The target is deoxyribose-phosphate aldolase from Bacteroidota.

Target sequence: MLLHPYIDHTCLSPTAPTSAIKQLCEEAQTYHLHAVCVHGCYVALARNFLHESSVAIAAVVGFPLGAMTQEMKVAEAKDCIVHGCTEIDMVINLGFVKSGLIDLVVKEVAEVKAAIKSNTLKVILETGHLNPKELEILCQKLPETGADYLKTSTGFGPRGAALEDIKTMKAIVGSNMKIKASGGIKDYHSALEFIQAGASRIGTSSGVAIVTHKPQL

Starting binder sequence: GDDDLDPLDEEERDAEVLELFQFGRSLGVLQKVKESDFLSYFNLYAEDPEMSAELAFEFTAEYFLGDHAKRKFASDDDYEAFRDAFERLFRRR

Modelled complex:
Amino acid sequence: MLLHPYIDHTCLSPTAPTSAIKQLCEEAQTYHLHAVCVHGCYVALARNFLHESSVAIAAVVGFPLGAMTQEMKVAEAKDCIVHGCTEIDMVINLGFVKSGLIDLVVKEVAEVKAAIKSNTLKVILETGHLNPKELEILCQKLPETGADYLKTSTGFGPRGAALEDIKTMKAIVGSNMKIKASGGIKDYHSALEFIQAGASRIGTSSGVAIVTHKPQL
Amino acid sequence: GDDDLDPLDEEERDAEVLELFQFGRSLGVLQKVKESDFLSYFNLYAEDPEMSAELAFEFTAEYFLGDHAKRKFASDDDYEAFRDAFERLFRRR
Repeated sequence: MLLHPYIDHTCLSPTAPTSAIKQLCEEAQTYHLHAVCVHGCYVALARNFLHESSVAIAAVVGFPLGAMTQEMKVAEAKDCIVHGCTEIDMVINLGFVKSGLIDLVVKEVAEVKAAIKSNTLKVILETGHLNPKELEILCQKLPETGADYLKTSTGFGPRGAALEDIKTMKAIVGSNMKIKASGGIKDYHSALEFIQAGASRIGTSSGVAIVTHKPQL
Repeated sequence: GDDDLDPLDEEERDAEVLELFQFGRSLGVLQKVKESDFLSYFNLYAEDPEMSAELAFEFTAEYFLGDHAKRKFASDDDYEAFRDAFERLFRRR
């Protein structure tokens, strides 16, 4: 099964030079990957390298710690949209989750979604920091915000994507939200397992390896 | 019936995909899409025997028109006409 349409081809190293963004965009175009995923400072550059290509640009917001004010995350998301992205991957305020301030987390996501209007919002939960109860309540409440995706991991947290998290998220949100699996997904078989568990998008820096590797079955 | 049309050879498929592309443009969508990109994208998934026509349409619409592709059409009838034309052609691949 071809996995090209599932791939957000990702470059988020804090030391990534502009040449890495150029290569990322060239690869995404060559293989018809769904999107590139970059830091906000690279959105305009990615838009330029992608030119007339239909490859989308996803930008991370509040990334990776989620420890910014709501107002700054809203401003950051709007700035990324102005520079040419159509998808926003925002990190929730994990400290507020641990403080039981779930209504503030939900409000923040709703405000970011309202600010970006028809553009796609993916909500990074950083599932490696959540206990099962926290994951459950976030999945129950976040669909109210109008956000489009739940996303597992930043790639900078204590662990990457886990199949159990995808299954839990899918069981709770059903068709109300889509799911992006990210963090540590490096090969075709792993990506396929997450897709079969309910992921509609895969965040990976290994997009070329995934889509050029034939299944052995 | 039309439901059991013979599979297309590569040249016939490319010609039909280009007609589908022009049909999309006639409905007011795909205006900023390169014809060669649409053809390449269709043919990529046409080579996958496990790809359903319905899933291929969903991916194509999201890729070229975004998550809210249906809203880009002037009416639901136009969206359904394009979807049906796409899926019919894809099943003949």

All structures and binding outcomes described here were predicted computationally, and none was measured.

The Ser40→Ala and Leu44→Arg variant was compared with the starting design, and its predicted binding was worse. Position 40, in the binder's second helix, only grazed target His32 with either side chain. Leu44, a turn away, had rested against target Leu2, His4 and His32. Arginine kept His4, reached Tyr31 and hydrogen-bonded to His32 and the Thr30 backbone, but left Leu2. Binder Asp67 and His68 also lost contacts. The new polar bonds may have been a poor trade for a fitted hydrophobic group, although neither mutation was tested alone. The starting design remained the current lead.

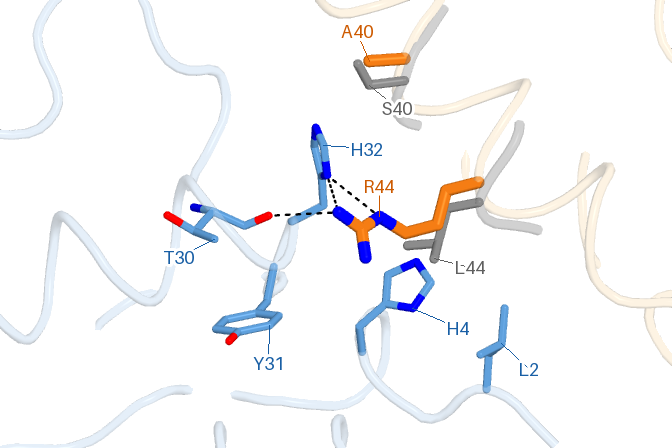
Leu44→Arg and Ser40→Ala near target Leu2, His4, Thr30, Tyr31 and His32, with old side chains in gray, new ones in orange and target residues in blue. Here and below, any dashes link polar atoms that lie close in one sampled model; the text follows the consensus of the predictions, so the two can differ.

Glu50→Trp with Phe64→Leu probably left the binder holding the target far less tightly. Glu50, in a loop, had brushed target Met1, while Phe64, in the third helix, had leaned on target Ser54. The variant could not be placed reliably on the target, so its new contacts were unknown. Either the added bulk in the loop or the loss of the aromatic ring could have been responsible, and both mutations were dropped.

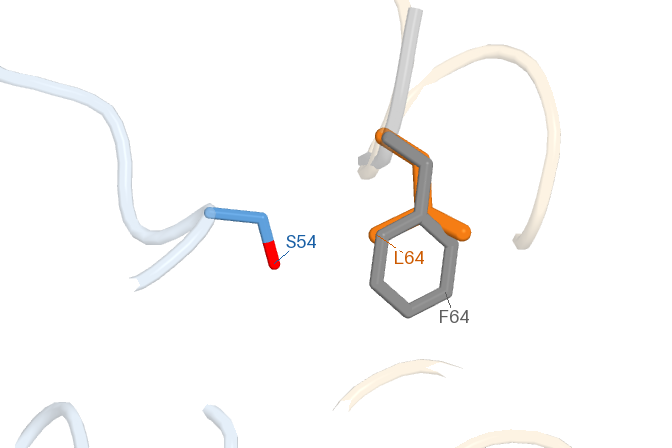
Phe64→Leu beside target Ser54.

Met51→Ile with Glu62→Ser was a probable improvement in binding. At loop position 51, a faint contact with target Leu2 extended to Met1. In the third helix, Glu62 gave up a salt bridge to target Lys178, and serine only skimmed His34 and Arg201. Binder Asp67 gained a hydrogen bond to target Tyr149 and no longer sat near the like-charged Asp148, though binder Tyr45 and His68 each lost a contact. A better setting for Asp67 may have outweighed those losses. Both mutations entered the current lead.

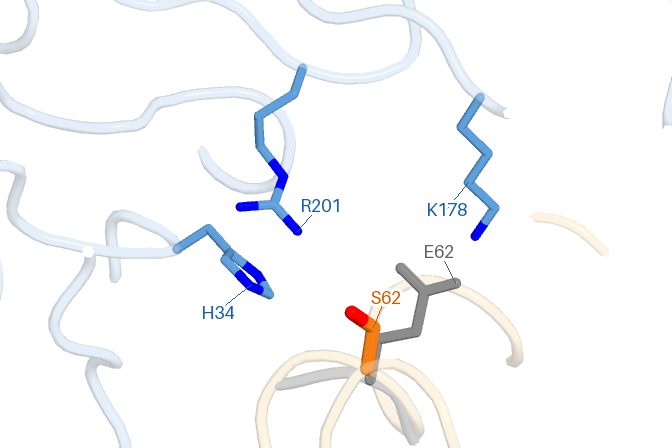
Glu62→Ser with target His34, Lys178 and Arg201.

Judged against the current lead, the Tyr45→Arg and Arg71→Asp variant had a firmer predicted hold. Tyr45, in the second helix, had touched target Leu2 and Pro5, whereas arginine kept only Pro5. Loop position 71 had no lasting target contact in either form. Binder His68 settled against target Ser118, while binder Leu44 lost Leu2. These shifts did not readily explain the gain, which could have come from either mutation. Both were carried forward.

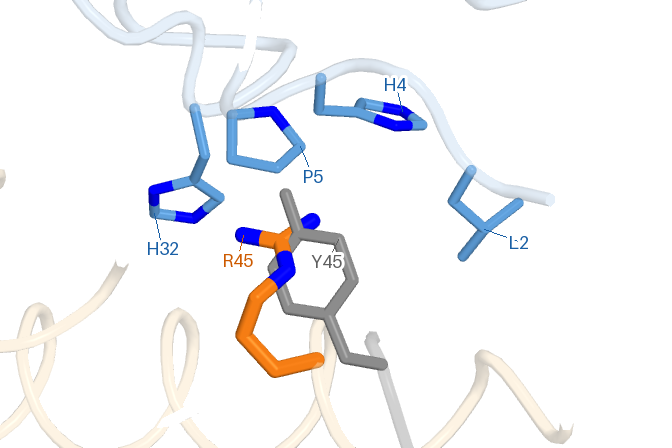
Tyr45→Arg near target Leu2, His4, Pro5 and His32.

When Asp37→Leu and Asp67→Tyr were compared with the current lead, predicted binding was far worse. Asp37, in the second helix, had lightly touched target His32 and Glu52 through Ser54. Asp67, in a loop, lay near the like-charged target Glu87, but it also formed a salt bridge with Arg201, hydrogen-bonded to Thr120 and nestled against Thr120 and Tyr149. No dependable model of the complex emerged. Replacing this small, well-connected acid with a large neutral ring was a plausible cause, though Leu37 could have contributed. The pair was discarded.

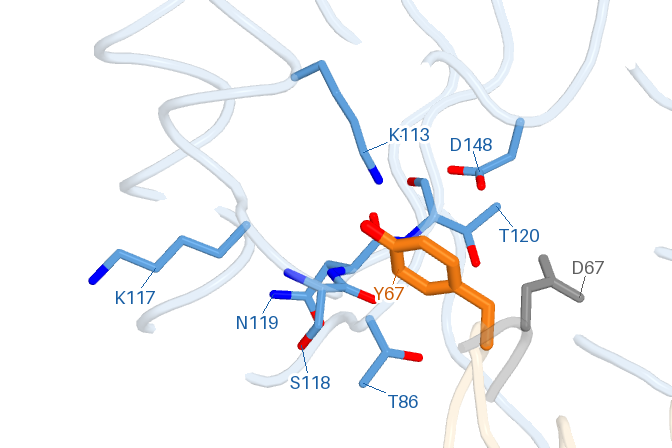
Asp67→Tyr, overlaid on the earlier design's pose, with target Thr86, Lys113, Lys117, Ser118, Asn119, Thr120 and Asp148.

Asp37→Ser with His68→Ser probably weakened binding. Ser37 lost the light contacts of the aspartate. In its loop, His68 had hydrogen-bonded to target Lys113 and Asp148 and rested on Ser118, whereas serine merely grazed Ser118. Serine was presumably too short to reach the histidine's partners, although the two mutations could not be separated. Neither was kept.

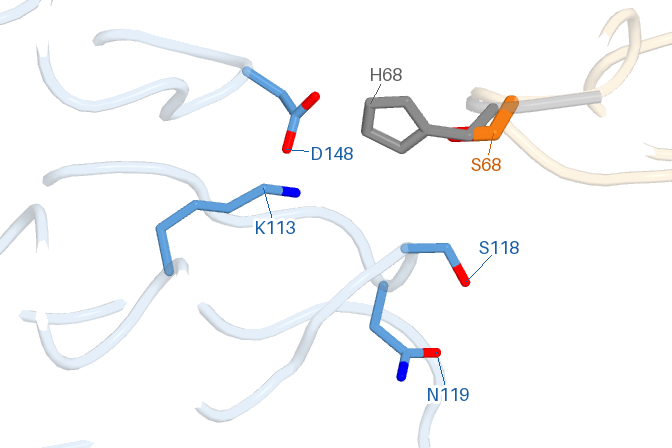
His68→Ser with target Lys113, Ser118, Asn119 and Asp148.

Glu10→Asp made no probable difference to binding. This position in the binder's first helix had no persistent target contact before or after. Shortening the side chain by one carbon preserved its charge and apparently disturbed nothing important. The current lead stayed unchanged.

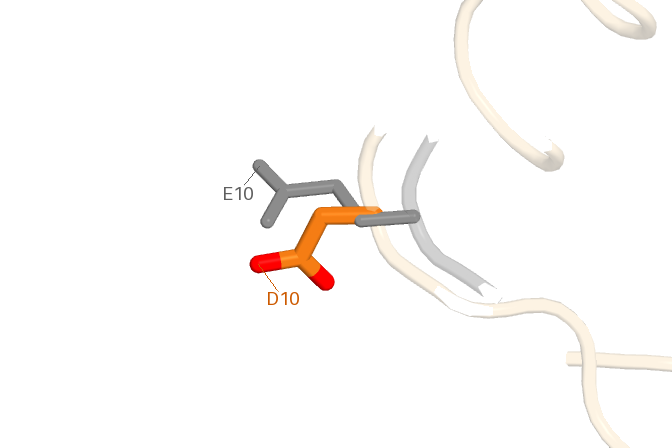
Glu10→Asp, with no target residue close enough to draw.

Relative to the current lead, the Asp48→His and Glu50→Asp variant had a much looser predicted grip. Both positions lay in the loop facing the target's N-terminus. Asp48 had touched target Met1 and Leu2 and hydrogen-bonded to the Leu2 backbone. Histidine still lay against Leu2 but lost both the bond and Met1, and the shorter Asp50 also let go of Met1. A carboxylate is a good partner for an exposed backbone NH, so the loop may have lost an anchor. Both mutations were rejected.

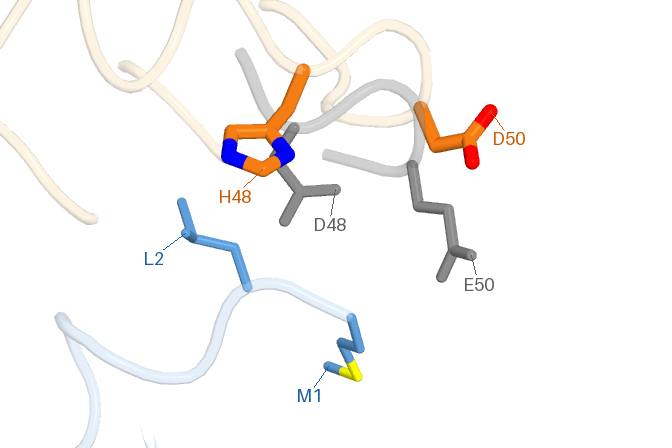
Asp48→His and Glu50→Asp beside target Met1 and Leu2.

The Glu16→Lys variant was weighed against the current lead, and its predicted binding was equivalent. Neither side chain at this first-helix position engaged the target steadily, which probably explained why a charge reversal was tolerated. Binder Asp67 lost its close fit against target Thr120 without evident cost. Glu16 was retained.

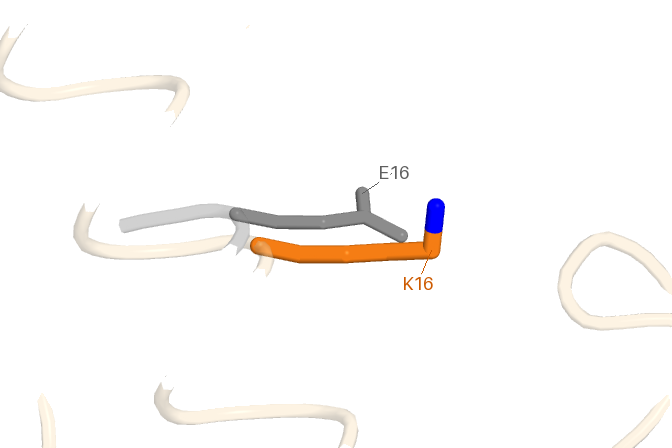
Glu16→Lys, with no target residue near enough to show.

Arg45→Ile probably made the binder hold the target more tightly. Arginine had rested on target Pro5, while isoleucine touched Leu2 and Pro5 only lightly. Its neighbor in the binder, Leu44, regained contact with Leu2. A compact hydrophobic side chain may have suited this nonpolar patch better than a long charged one, partly by letting Leu44 settle. The variant became the current lead.

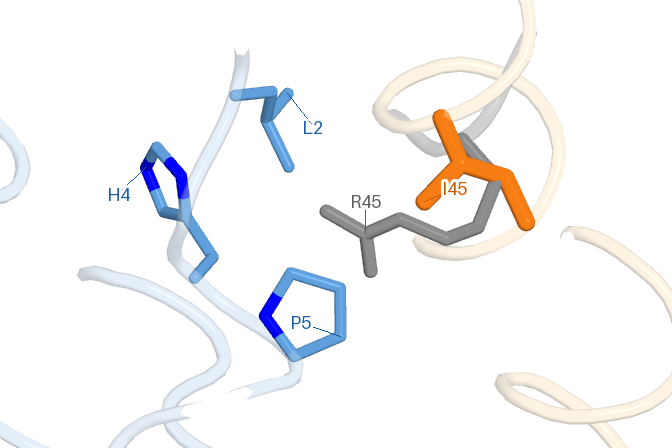
Arg45→Ile near target Leu2, His4 and Pro5.

Tyr63→Trp brought a probable, and large, impairment of binding. From the third helix, Tyr63 had lain against target His34, Ser54 and Val55. With tryptophan, the prediction settled on no trustworthy arrangement of the two proteins. Since this was the only mutation, a reasonable inference was that the wider, rigid double ring did not fit the site. Tyr63 stayed.

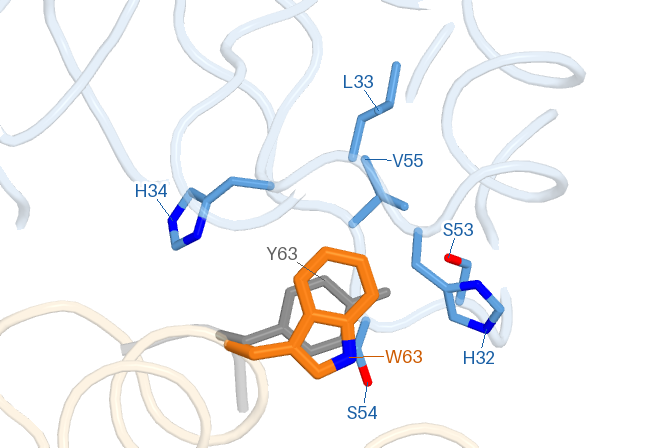
Tyr63→Trp with target His32, Leu33, His34, Ser53, Ser54 and Val55.

Set against the current lead, the His68→Glu variant had a far looser predicted hold. Histidine had rested on target Ser118 and hydrogen-bonded to Asp148. Glutamate lost both interactions and brought a negative charge close to Asp148, and binder Glu58 also lost a salt bridge to target Lys178. Repulsion probably compounded the loss of the histidine contacts, which the earlier serine variant had also lacked. The mutation was not kept.

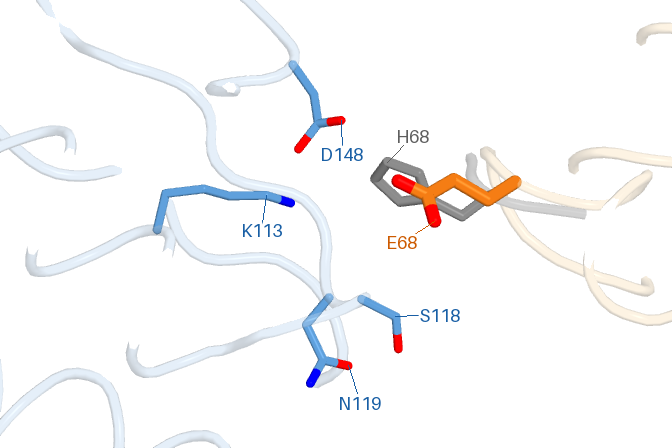
His68→Glu with target Lys113, Ser118, Asn119 and Asp148.

The Ile51→Met and Tyr63→Arg variant was compared with the current lead, and its predicted binding was about the same. Restoring Met51 removed a faint contact with target Leu2. Arg63 left target His34 and Val55 but lay against His32 and Ser54, hydrogen-bonding to Ser54 and the backbones of His32 and Leu33. Binder Ser40 lost a hydrogen bond to target His32, and binder Asp67 lost its contacts with Tyr149. Unlike tryptophan, the flexible arginine seemed able to find compensating partners. Neither mutation was adopted.

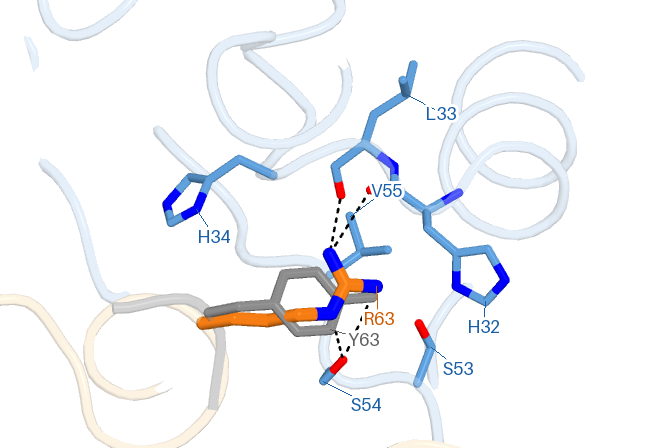
Tyr63→Arg with target His32, Leu33, His34, Ser53, Ser54 and Val55.

Phe59→Lys probably left binding just as tight. In the third helix, phenylalanine had covered target Pro5 and Tyr6. Lysine kept both contacts and added a hydrogen bond to the target Ser200 backbone, while binder Ile45 moved more snugly against Pro5. The lysine's hydrocarbon stem apparently stood in for the ring, with no net gain. The current lead kept Phe59.

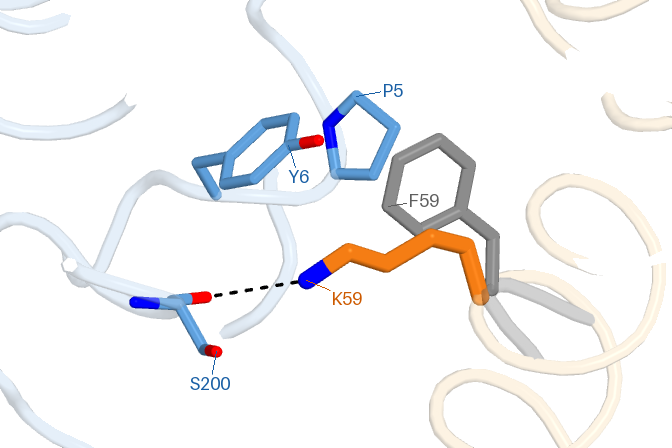
Phe59→Lys with target Pro5, Tyr6 and Ser200.

Glu58→Asp was probably neutral for binding. The shorter acid, in the third helix, lost the salt bridge to target Lys178 and made no other lasting contact. Exposed salt bridges often contribute little because water competes for both charges, and the earlier loss of the Glu62 bridge to this same lysine fitted that reading. Glu58 remained.

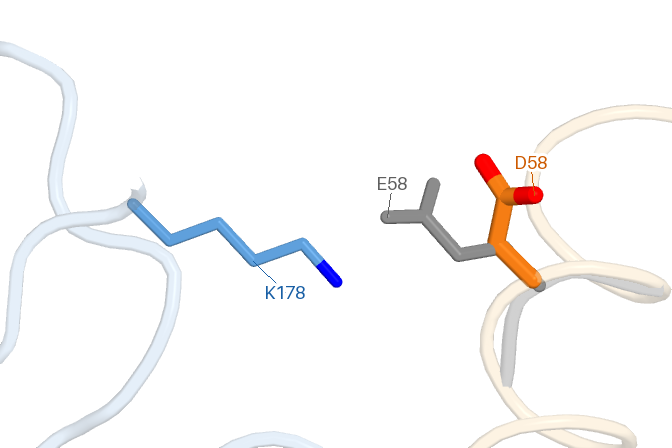
Glu58→Asp beside target Lys178.

Measured only by prediction against the current lead, the Val33→Ile and Glu50→Pro variant had a looser hold. Loop position 33 just brushed target Ser54 with either side chain. Pro50 lost target Met1, and binder Asp48 lost its contact and backbone hydrogen bond with Leu2. Binder Pro49 picked up Met1 and binder Ile45 closed on Leu2, but these gains apparently fell short. Proline's restricted backbone may have reshaped the loop, though Ile33 could not be ruled out. The pair was dropped.

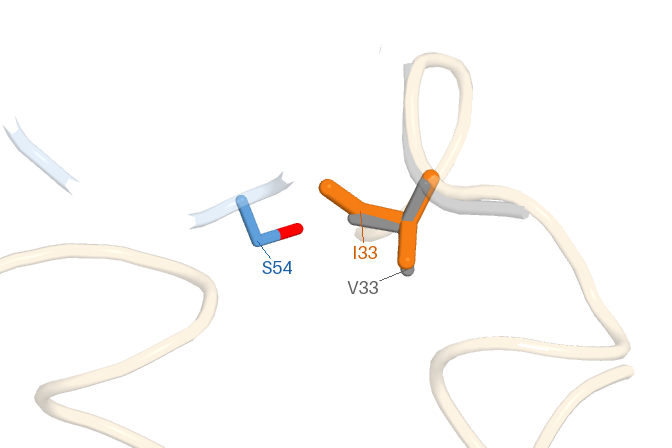
Val33→Ile beside target Ser54.

The Ile45→Trp variant was assessed against the current lead, and its predicted binding was far worse. Tryptophan pressed against target Leu2 and Pro5, which isoleucine had only grazed, so the contacts alone did not explain the result. A large ring may have crowded this patch, consistent with the earlier gain in the variant that removed Tyr45. Ile45 was kept.

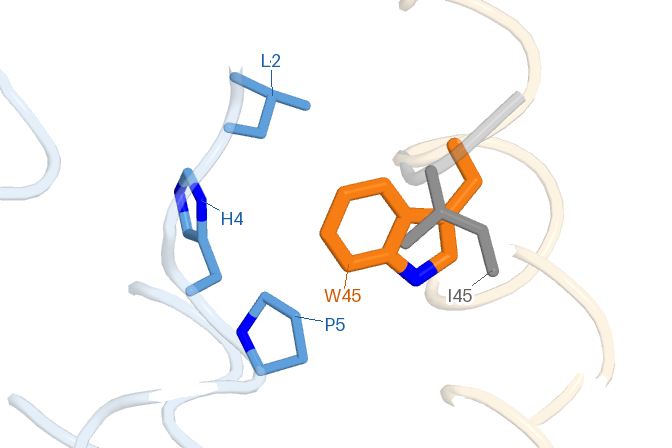
Ile45→Trp near target Leu2, His4 and Pro5.

The best design overall was therefore the one produced by Arg45→Ile. It differed from the start by Tyr45→Ile, Met51→Ile, Glu62→Ser and Arg71→Asp. Its interface was modelled with confidence, and its predicted binding was far better than that of the starting design.

Final binder sequence: GDDDLDPLDEEERDAEVLELFQFGRSLGVLQKVKESDFLSYFNLIAEDPEISAELAFEFTASYFLGDHAKDKFASDDDYEAFRDAFERLFRRR

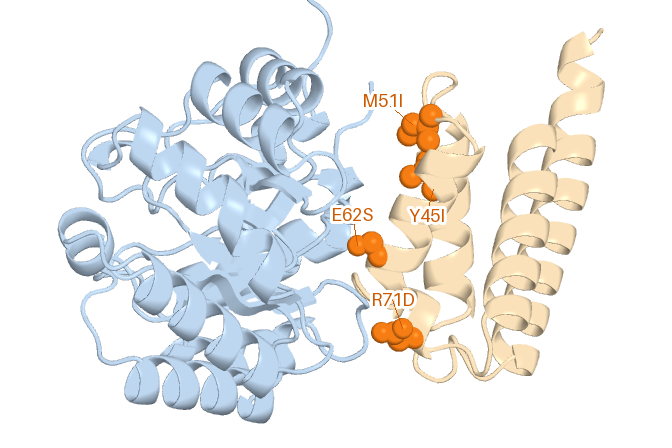
The final complex, with the target in pale blue, the binder in pale orange and side chains that differ from the start as orange spheres.

At the target's N-terminal patch, the predictions favored moderately sized hydrophobic side chains: binder Leu44 against target Leu2, His4 and His32, with isoleucine rather than arginine or tryptophan at position 45. They also favored an intact Asp48 hydrogen bond to the target Leu2 backbone, with Glu50 beside Met1, although these positions were only mutated in pairs. Over target Pro5 and Tyr6, either phenylalanine or lysine served at binder position 59.

Around target His34, Ser54 and Val55, the predictions favored binder Tyr63, with Phe64 alongside. Arginine appeared tolerable at position 63, whereas tryptophan did not. On the neighboring polar surface, they favored a small acid at binder position 67, facing target Thr120, Tyr149 and Arg201, and histidine at 68, facing Ser118 and Asp148. Salt bridges to target Lys178 looked dispensable, and the first-helix positions tested mattered little. The clearest things to avoid, each predicted from a single mutation, were tryptophan at binder position 45 or 63 and a negative charge at 68.